Client: Here are the two sequences.

The target, a glutamyl-tRNA amidotransferase from Candidatus Shapirobacteria, possibly just one domain: MAILTQIENDLKTALKARDGTTVATVRVLLAEIRNQQIALHGSKDETLKDEHIVALVRQEIKKRREAIQLYQQGKRPELAEKEKKEMEILSKYLPQQISAEELEKVVKQAIKEAGAKDSRDFGKVMGVVMAKVKGKADGSQVAEIVKKSLEIFL

The starting design, an 87-residue minibinder: SRDSIDYKYAFYKNEKYRYIDFLVKLETKKRKYEKAIAKGEDPDEIKKAIKELIKEAKSKGIGSPDELEKELEKELEKEIEEELEED

In silico complex, binder last:
């Protein structure tokens, strides 16, 4: 099932359940998806690919994670909790997250395929890994594991 | 319309996160300023950067969106009730 269809179905379910938090969160995500469709295709008529929708979801989660930390530091736990609930709702649209163990295996294989020998090969290895994991792992997470793996091989 | 409230809420969220980004940048520079003072270093460049950050934020209209949030939550609740009554 396409991620967009799942999001639209969840909106209908949340409306019937009177789940205002889910309704508001999902509507923001749908608005951002529509804006991205216009930016990439010049029309609302063309749907985004799932990989682009997952990237939007990761961006929306990152915004909320940063807000949570700020609100906790500022002693605003009610606001932090609101952001946590929205982040949890958004997280359900991140299908097929690769485990850290599986990602390490992909990175090792990518180092071998790229012929990588040290940290100067970071960009080459990143290119191979991102092509293999497309949408299944966060780019920041991948970057950390690649850096760690190249340091070990030094 | 429902599309209109969706875009208003997305706009509010974007403004909220612009404000949060400003607060994070400001706090980072304040910490650098405090470290420079503690080390006996000249903090003038950091002080100028803080003033420019605040000036830029004011010129872009970046400010706390708390009142707008309350208004949009009320509007969203009304839209949810109207959709349920149509069923």
């Amino acid at each position: 099932m396409a991620i967009l269809t799942q999001i639209e179905n969840d909106l209908k379910t949340a409306l019937k359940a009177r789940d205002g938090t889910t309704v508001a969160t999902v509507r923001v995500l749908l608005a951002e998806i529509r804006n991205q469709q216009i930016a990439l295709h010049g029309s609302k008529d063309e749907t985004l690919k799932d990989e682009h929708i997952v990237a939007l979801v990761r961006q929306e989660i990152k915004k909320r994670r940063e807000a949570i930390q700020l609100y906790q530091q500022g002693k605003r736990p009610e606001l932090a909790e609101k952001e946590k609930k929205e982040m949890e709702i958004l997280s359900k649209y991140l299908p097929q997250q690769i485990s850290a163990e599986e990602l390490e295996k992909v990175v090792k294989q990518a180092i071998k395929e790229a012929g990588a020998k040290d940290s100067r090969d970071f960009g080459k290895v990143m290119g191979v890994v991102m092509a293999k994991v497309k949408g299944k792992a966060d780019g920041s997470q991948v970057a950390e594991i690649v850096k760690k793996s190249l340091e070990i091989f030094l | 319309s429902r599309d209109s409230i969706d875009y208003k809420y997305a706009f509010y969220k974007n403004e909220k996160y612009r404000y949060i980004d400003f607060l994070v940048k400001l706090e980072t520079k304040k910490r650098k300023y405090e470290k420079a003072i503690a080390k006996g270093e000249d903090p003038d460049e950091i002080k100028k950067a803080i003033k420019e950050l605040i000036k830029e934020a004011k010129s872009k209209g970046i400010g706390s969106p708390d009142e707008l949030e309350k208004e949009l939550e009320k509007e969203l609740e009304k839209e949810i009730e109207e959709e349920l009554e149509e069923d």

What is the site like?

Consultant: It is mostly helical. One stretch of the target, Lys12 to Ile38, mixes small hydrophobic side chains with arginines and lysines. Another, Lys63 to Glu86, includes leucines, a tyrosine and glutamates. The starting design has no reliable placement on the target. Every structure and binding effect here is computed, with nothing measured.

Client: Would A10G, K13H and E73W together help or hurt the interaction?

Consultant: Neither, in the prediction. With these substitutions in helices 1 and 3, the binder still finds no settled position. We keep the starting sequence as the working design.

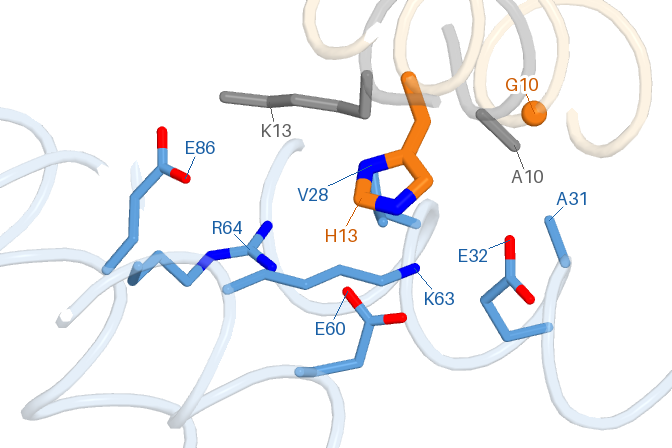
K13H and A10G near target Val28, Arg64 and Glu86, with old side chains gray, new ones orange and target residues blue. Each close-up shows one of several predicted models, with close polar atoms joined by dashes; only those that persist from model to model count as bonds in the text.

Client: Y7T, Y9F and Y17L: good idea or bad idea?

Consultant: Bad idea; predicted binding drops. Three helix 1 tyrosines go at once, but neither version docks convincingly, so contacts cannot explain it. We leave them out.

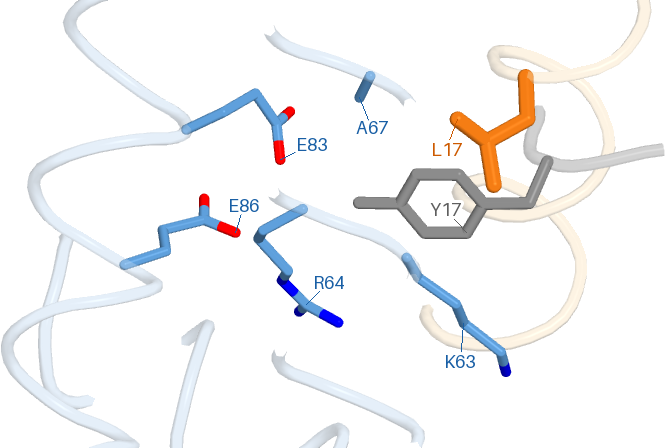
Y17L near target Lys63, Ala67 and Glu83.

Client: Does it bind better with A10L and Y17E?

Consultant: No, it is predicted to be about the same. Adding bulk and a negative charge to helix 1 leaves the placement uncertain, so neither is kept.

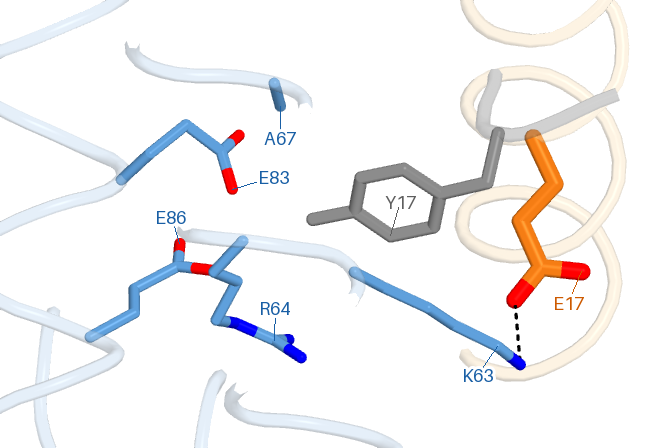
Y17E near target Lys63, Arg64 and Glu83.

Client: Sort L76F with E79D: stronger binder, weaker binder or no change?

Consultant: A much stronger binder, as modelled, and now with a defined position. On helix 3, Phe76 lies against target Arg18, Asp19, Gly20 and Val23. Asp79 touches target Leu15 and forms a salt bridge with Arg27. A flat ring plausibly suits the shallow surface around a glycine, though the two substitutions share the credit. This becomes the working design.

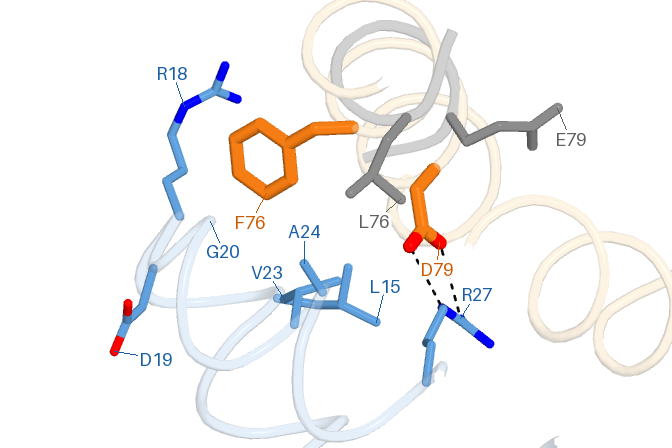
L76F and E79D with target Leu15, Arg18, Gly20, Val23 and Arg27.

Client: Will the target be bound less tightly after Y7Q?

Consultant: No, about as tightly, by prediction. Tyr7 on helix 1 rests on target Ala31 and Asn35 and hydrogen-bonds to the latter. Glutamine keeps that bond but loses the packing, while binder Tyr19 and Leu23 reach target Tyr71, perhaps compensating. Tyr7 stays.

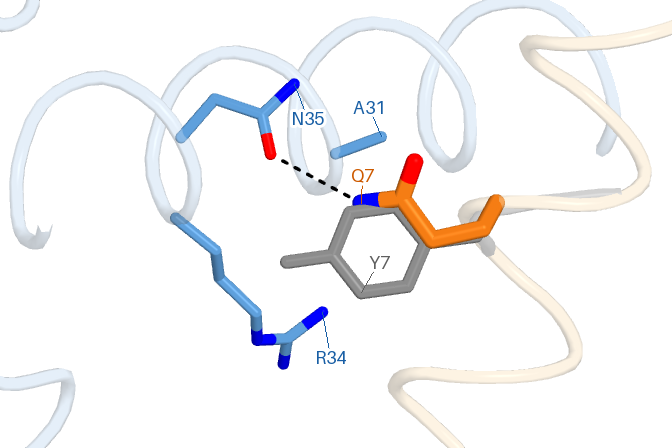
Y7Q with target Ala31, Arg34 and Asn35.

Client: Rate Y7I, L23M and E77W together as positive, negative or null.

Consultant: Null, the model suggests. Ile7 cannot make the side-chain hydrogen bond and only grazes the target. Met23 sits on target Leu70, as Leu23 does. Trp77, on helix 3, trades a salt bridge with target Arg18 for packing on Gly20 and Ala24. Gains and losses may cancel, and none is carried forward.

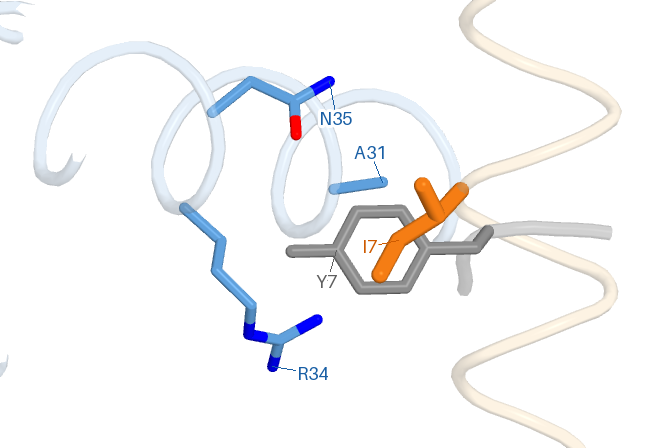
Y7I with target Ala31, Arg34 and Asn35.

Client: Would F76D help or hurt?

Consultant: It is predicted to hurt. The ring's packing from target Arg18 to Val23 goes, and the binder's placement becomes uncertain again. A small, charged aspartate probably cannot cover that patch and may repel target Asp19. Phe76 stays.

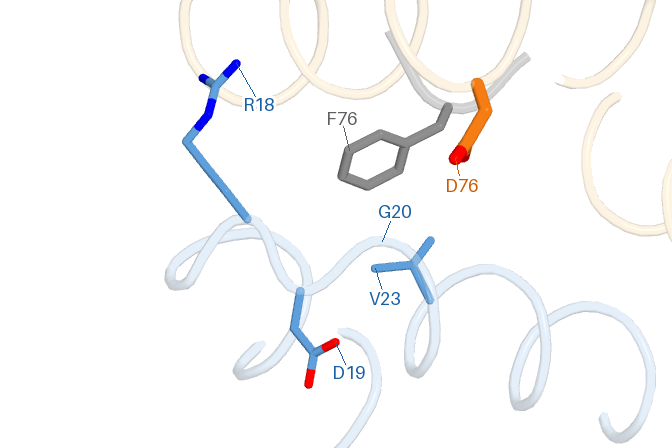
F76D with target Arg18, Asp19, Gly20 and Val23.

Client: Is T28I a good idea?

Consultant: A very good one; predicted affinity rises sharply. Thr28 on helix 1 has no lasting contact, whereas isoleucine packs against target Gln73 and Gly74, probably helped by its longer nonpolar reach. The binder also shifts: its Ala10 meets target Val28, and its Asp21 touches Leu70 and hydrogen-bonds to Tyr71. Binder Arg2 leaves target Arg27, easing a likely repulsion, though some packing on target Lys63 and Leu70 is lost. Ile28 joins the working design.

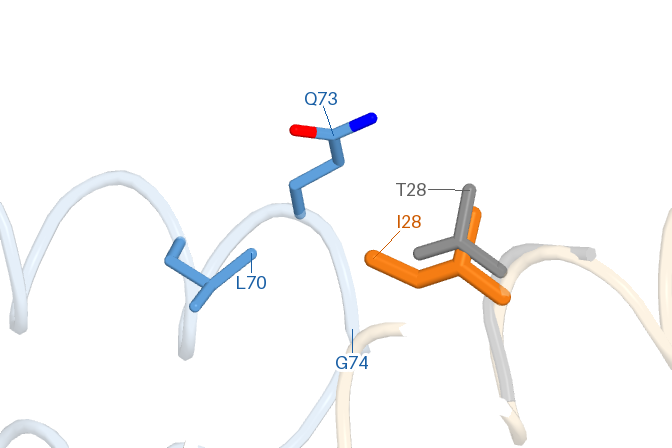
T28I with target Leu70, Gln73 and Gly74, the old binder laid onto the new pose.

Client: Does it bind better with D6N?

Consultant: No, computed binding is about the same. Asp6 on helix 1 makes salt bridges with target Arg27 and Arg34. Asparagine gives those up but hydrogen-bonds to Arg27 and still packs on it and Ala31, so the charge appears dispensable. This round changes nothing in the working design.

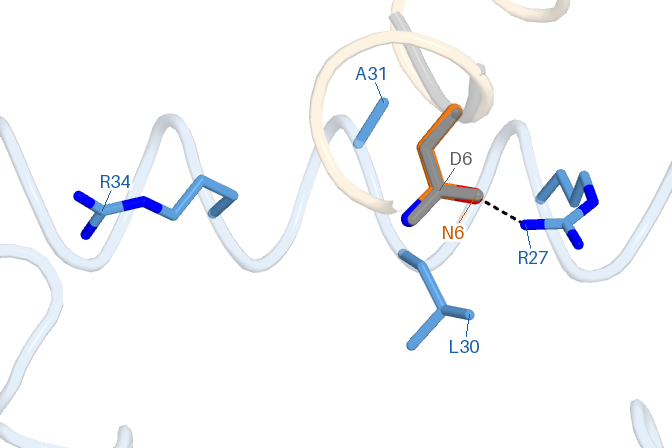
D6N with target Arg27, Ala31 and Arg34.

Client: Which bin for I5L with E75D: stronger, weaker or unchanged?

Consultant: Much weaker, in the prediction. Leu5 on helix 1 leans on target Arg27 just as isoleucine does, and neither acid at position 75 on helix 3 keeps a contact. Binder Arg2 returns close to Arg27, which may repel it, but the contacts hardly explain so large a loss. We drop the pair.

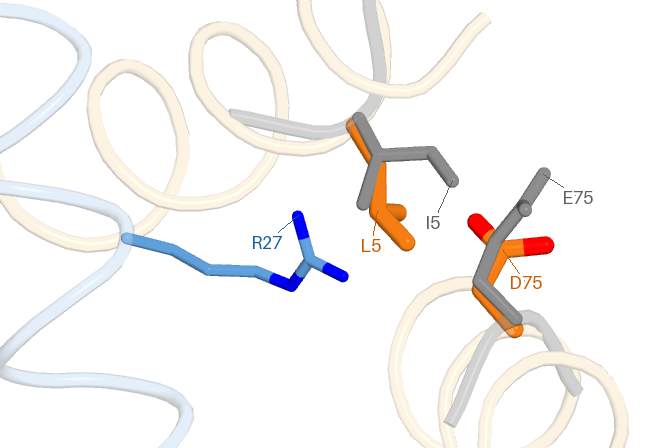
I5L and E75D with target Arg27.

Client: Is the target held less tightly after I28Y?

Consultant: Yes, less tightly, as modelled. Tyrosine loses isoleucine's grip on target Gln73 and Gly74. Binder Ala10 and Lys13 also come off target Val28, and Asp21 off Leu70. With threonine also making no lasting contact, this spot seems to prefer a medium-sized aliphatic side chain. Ile28 stays.

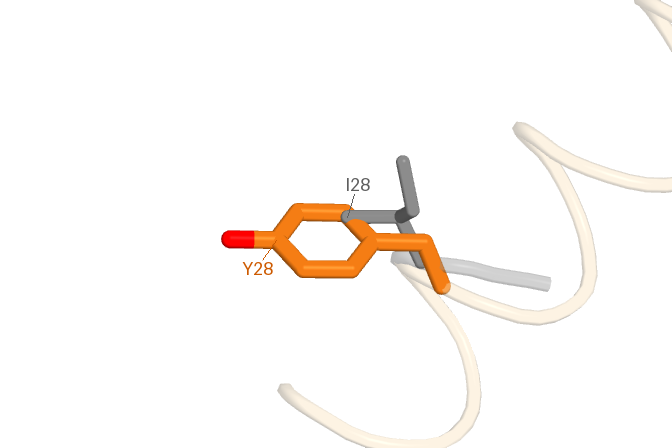
I28Y, with the old binder laid onto the new pose and no target residue close enough to draw.

Client: How do you rate the binder substitution K16E?

Consultant: Strongly negative, by prediction. This helix 1 lysine has no consistent target contact, yet with glutamate the binder has no dependable position. Repulsion from nearby target Glu83 is possible, but no lost contact explains it. The lysine stays.

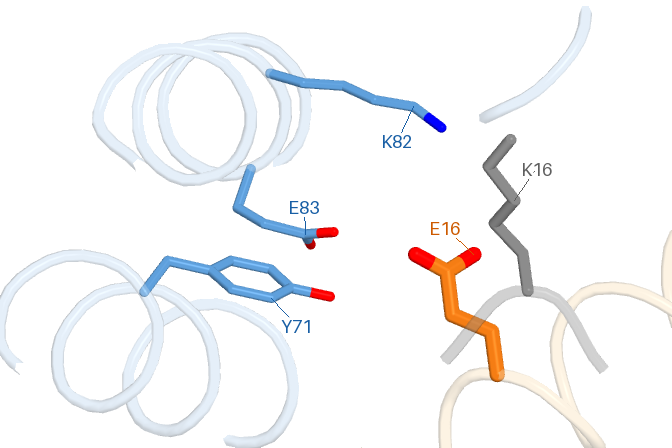
K16E near target Tyr71, Lys82 and Glu83.

Client: Would D6Q, K13D and I28Y together help or hurt?

Consultant: They are expected to hurt a lot. Gln6 gives up the bridges to target Arg27 and Arg34, and Tyr28 again loses contact. Lys13 on helix 1 pairs with target Glu83 and Glu86; aspartate instead pairs with Lys63 and Arg64, but sits close to Glu60 and Glu86. The binder shifts, and its Tyr17 leaves target Glu83. I28Y is predicted to hurt by itself, so the charge reversal cannot take all the blame. None is kept.

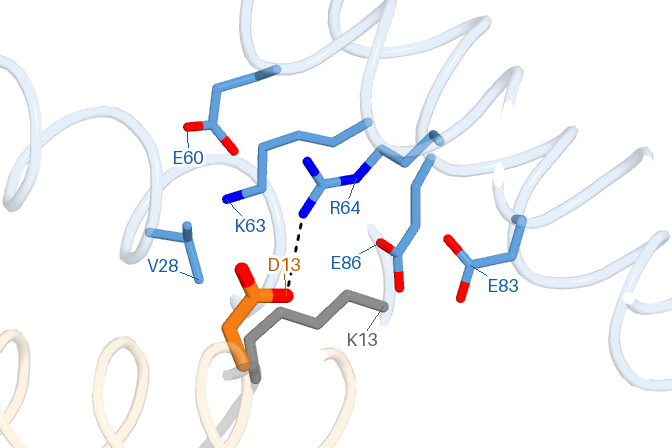
K13D with target Lys63, Arg64, Glu83 and Glu86.

Client: I20N: good idea or bad?

Consultant: Bad here; predicted binding falls steeply. Ile20 on helix 1 packs against target Tyr71, and with asparagine the binder no longer docks reliably. This version may depend on that nonpolar contact, so Ile20 stays.

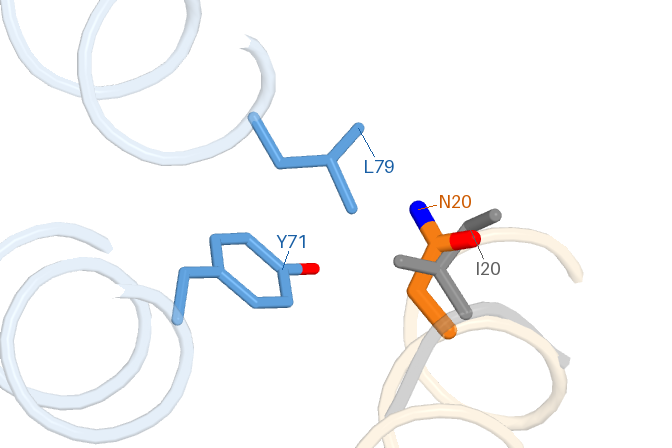
I20N with target Tyr71 and Leu79.

Client: Does it bind better with I5L, D6N and D21T?

Consultant: Yes, the prediction is better. Leu5 keeps the packing on target Arg27, and Asn6 again exchanges salt bridges for a hydrogen bond to it. Thr21, further along helix 1, stays on target Leu70 but loses the hydrogen bond to Tyr71. Removing an acid beside a leucine could help, but the contacts show no obvious gain, and only D6N has been tried alone. All three enter the working design.

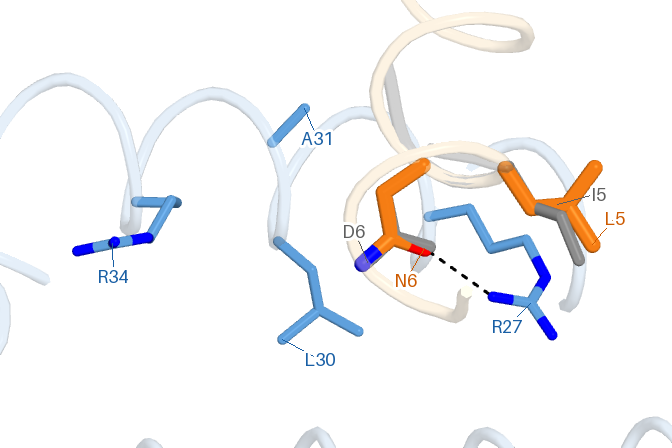
D6N and I5L with target Arg27, Ala31 and Arg34.

Client: Sort Y9H with K13E: stronger, weaker or unchanged?

Consultant: Far weaker, as computed. Tyr9 on helix 1 covers target Ala24 and Arg27, while the smaller histidine reaches only Arg27. Glu13 still touches target Val28, but loses lysine's bridges to Glu83 and Glu86 and puts a negative charge beside Glu86. Charge mismatch would fit both rounds with an acid here, though neither isolates it. We keep Tyr9 and Lys13.

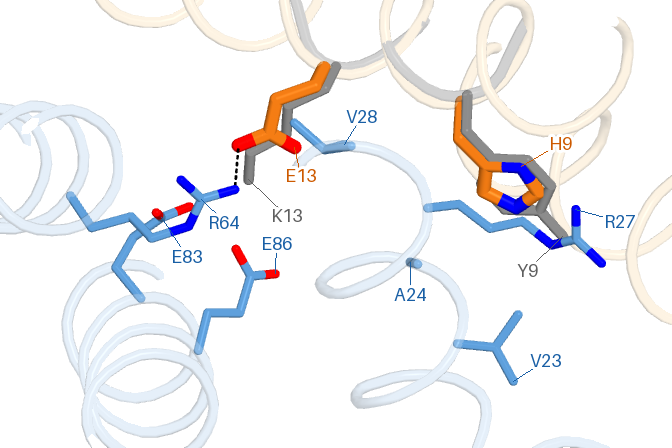
K13E and Y9H with target Ala24, Arg27, Glu83 and Glu86.

Client: Will the target be bound less tightly after I20N in the current working design?

Consultant: No, this time it is predicted to hold about as tightly. Asn20 keeps the contact with target Tyr71 and adds Leu79, while binder Tyr17 loses target Glu83. The need for isoleucine apparently depends on the surrounding sequence, and the contacts do not show why. With no gain, Ile20 stays.

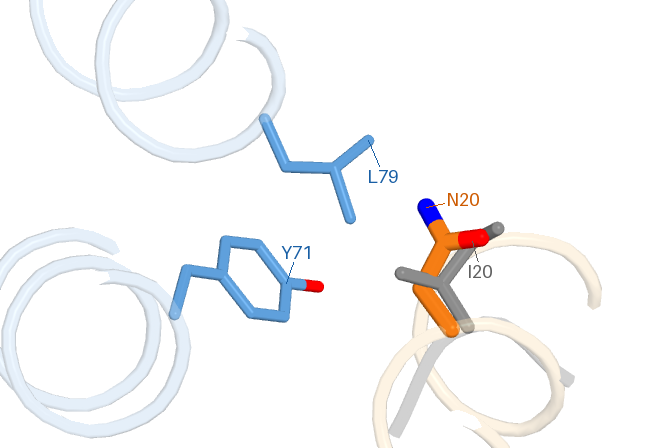
I20N with target Tyr71 and Leu79.

Client: Which design comes out best overall?

Consultant: The one carrying L76F, E79D, T28I, I5L, D6N and D21T. It has a confidently modelled interface and is predicted to bind far better than the start.

Its sequence is: SRDSLNYKYAFYKNEKYRYITFLVKLEIKKRKYEKAIAKGEDPDEIKKAIKELIKEAKSKGIGSPDELEKELEKEFEKDIEEELEED

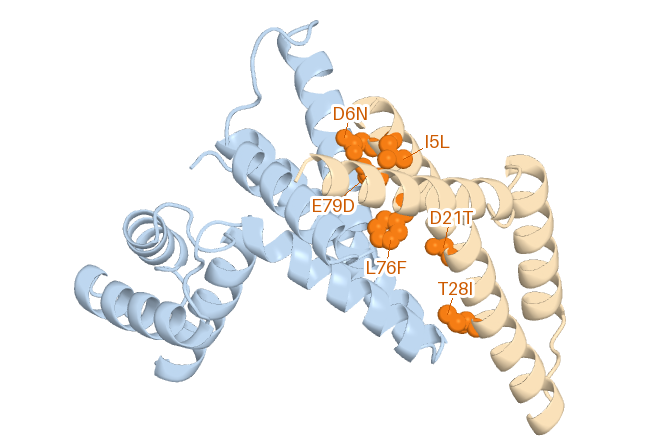
The final complex, with the target pale blue, the binder pale orange and side chains that differ from the start as orange spheres.

Client: So what does this target want from a binder?

Consultant: The predictions favor support from two helices. On helix 3, they favor an aromatic ring at 76 over target Gly20 and Val23, together with Asp79 paired to Arg27. On helix 1, they favor an aliphatic Ile28 against target Gln73 and Gly74. Between those anchors, the preferred design has Tyr9 on target Ala24 and Arg27, a positive Lys13 facing Glu83 and Glu86, and Ile20 and Thr21 on Tyr71 and Leu70. Positions 6 and 7 tolerate some change, with an amide able to supply a hydrogen bond at either.

They argue against aspartate at 76, tyrosine at 28, glutamate at binder position 16 and, less certainly, acids at 13. Asparagine at 20 is risky, since its predicted cost depends on the rest of the binder.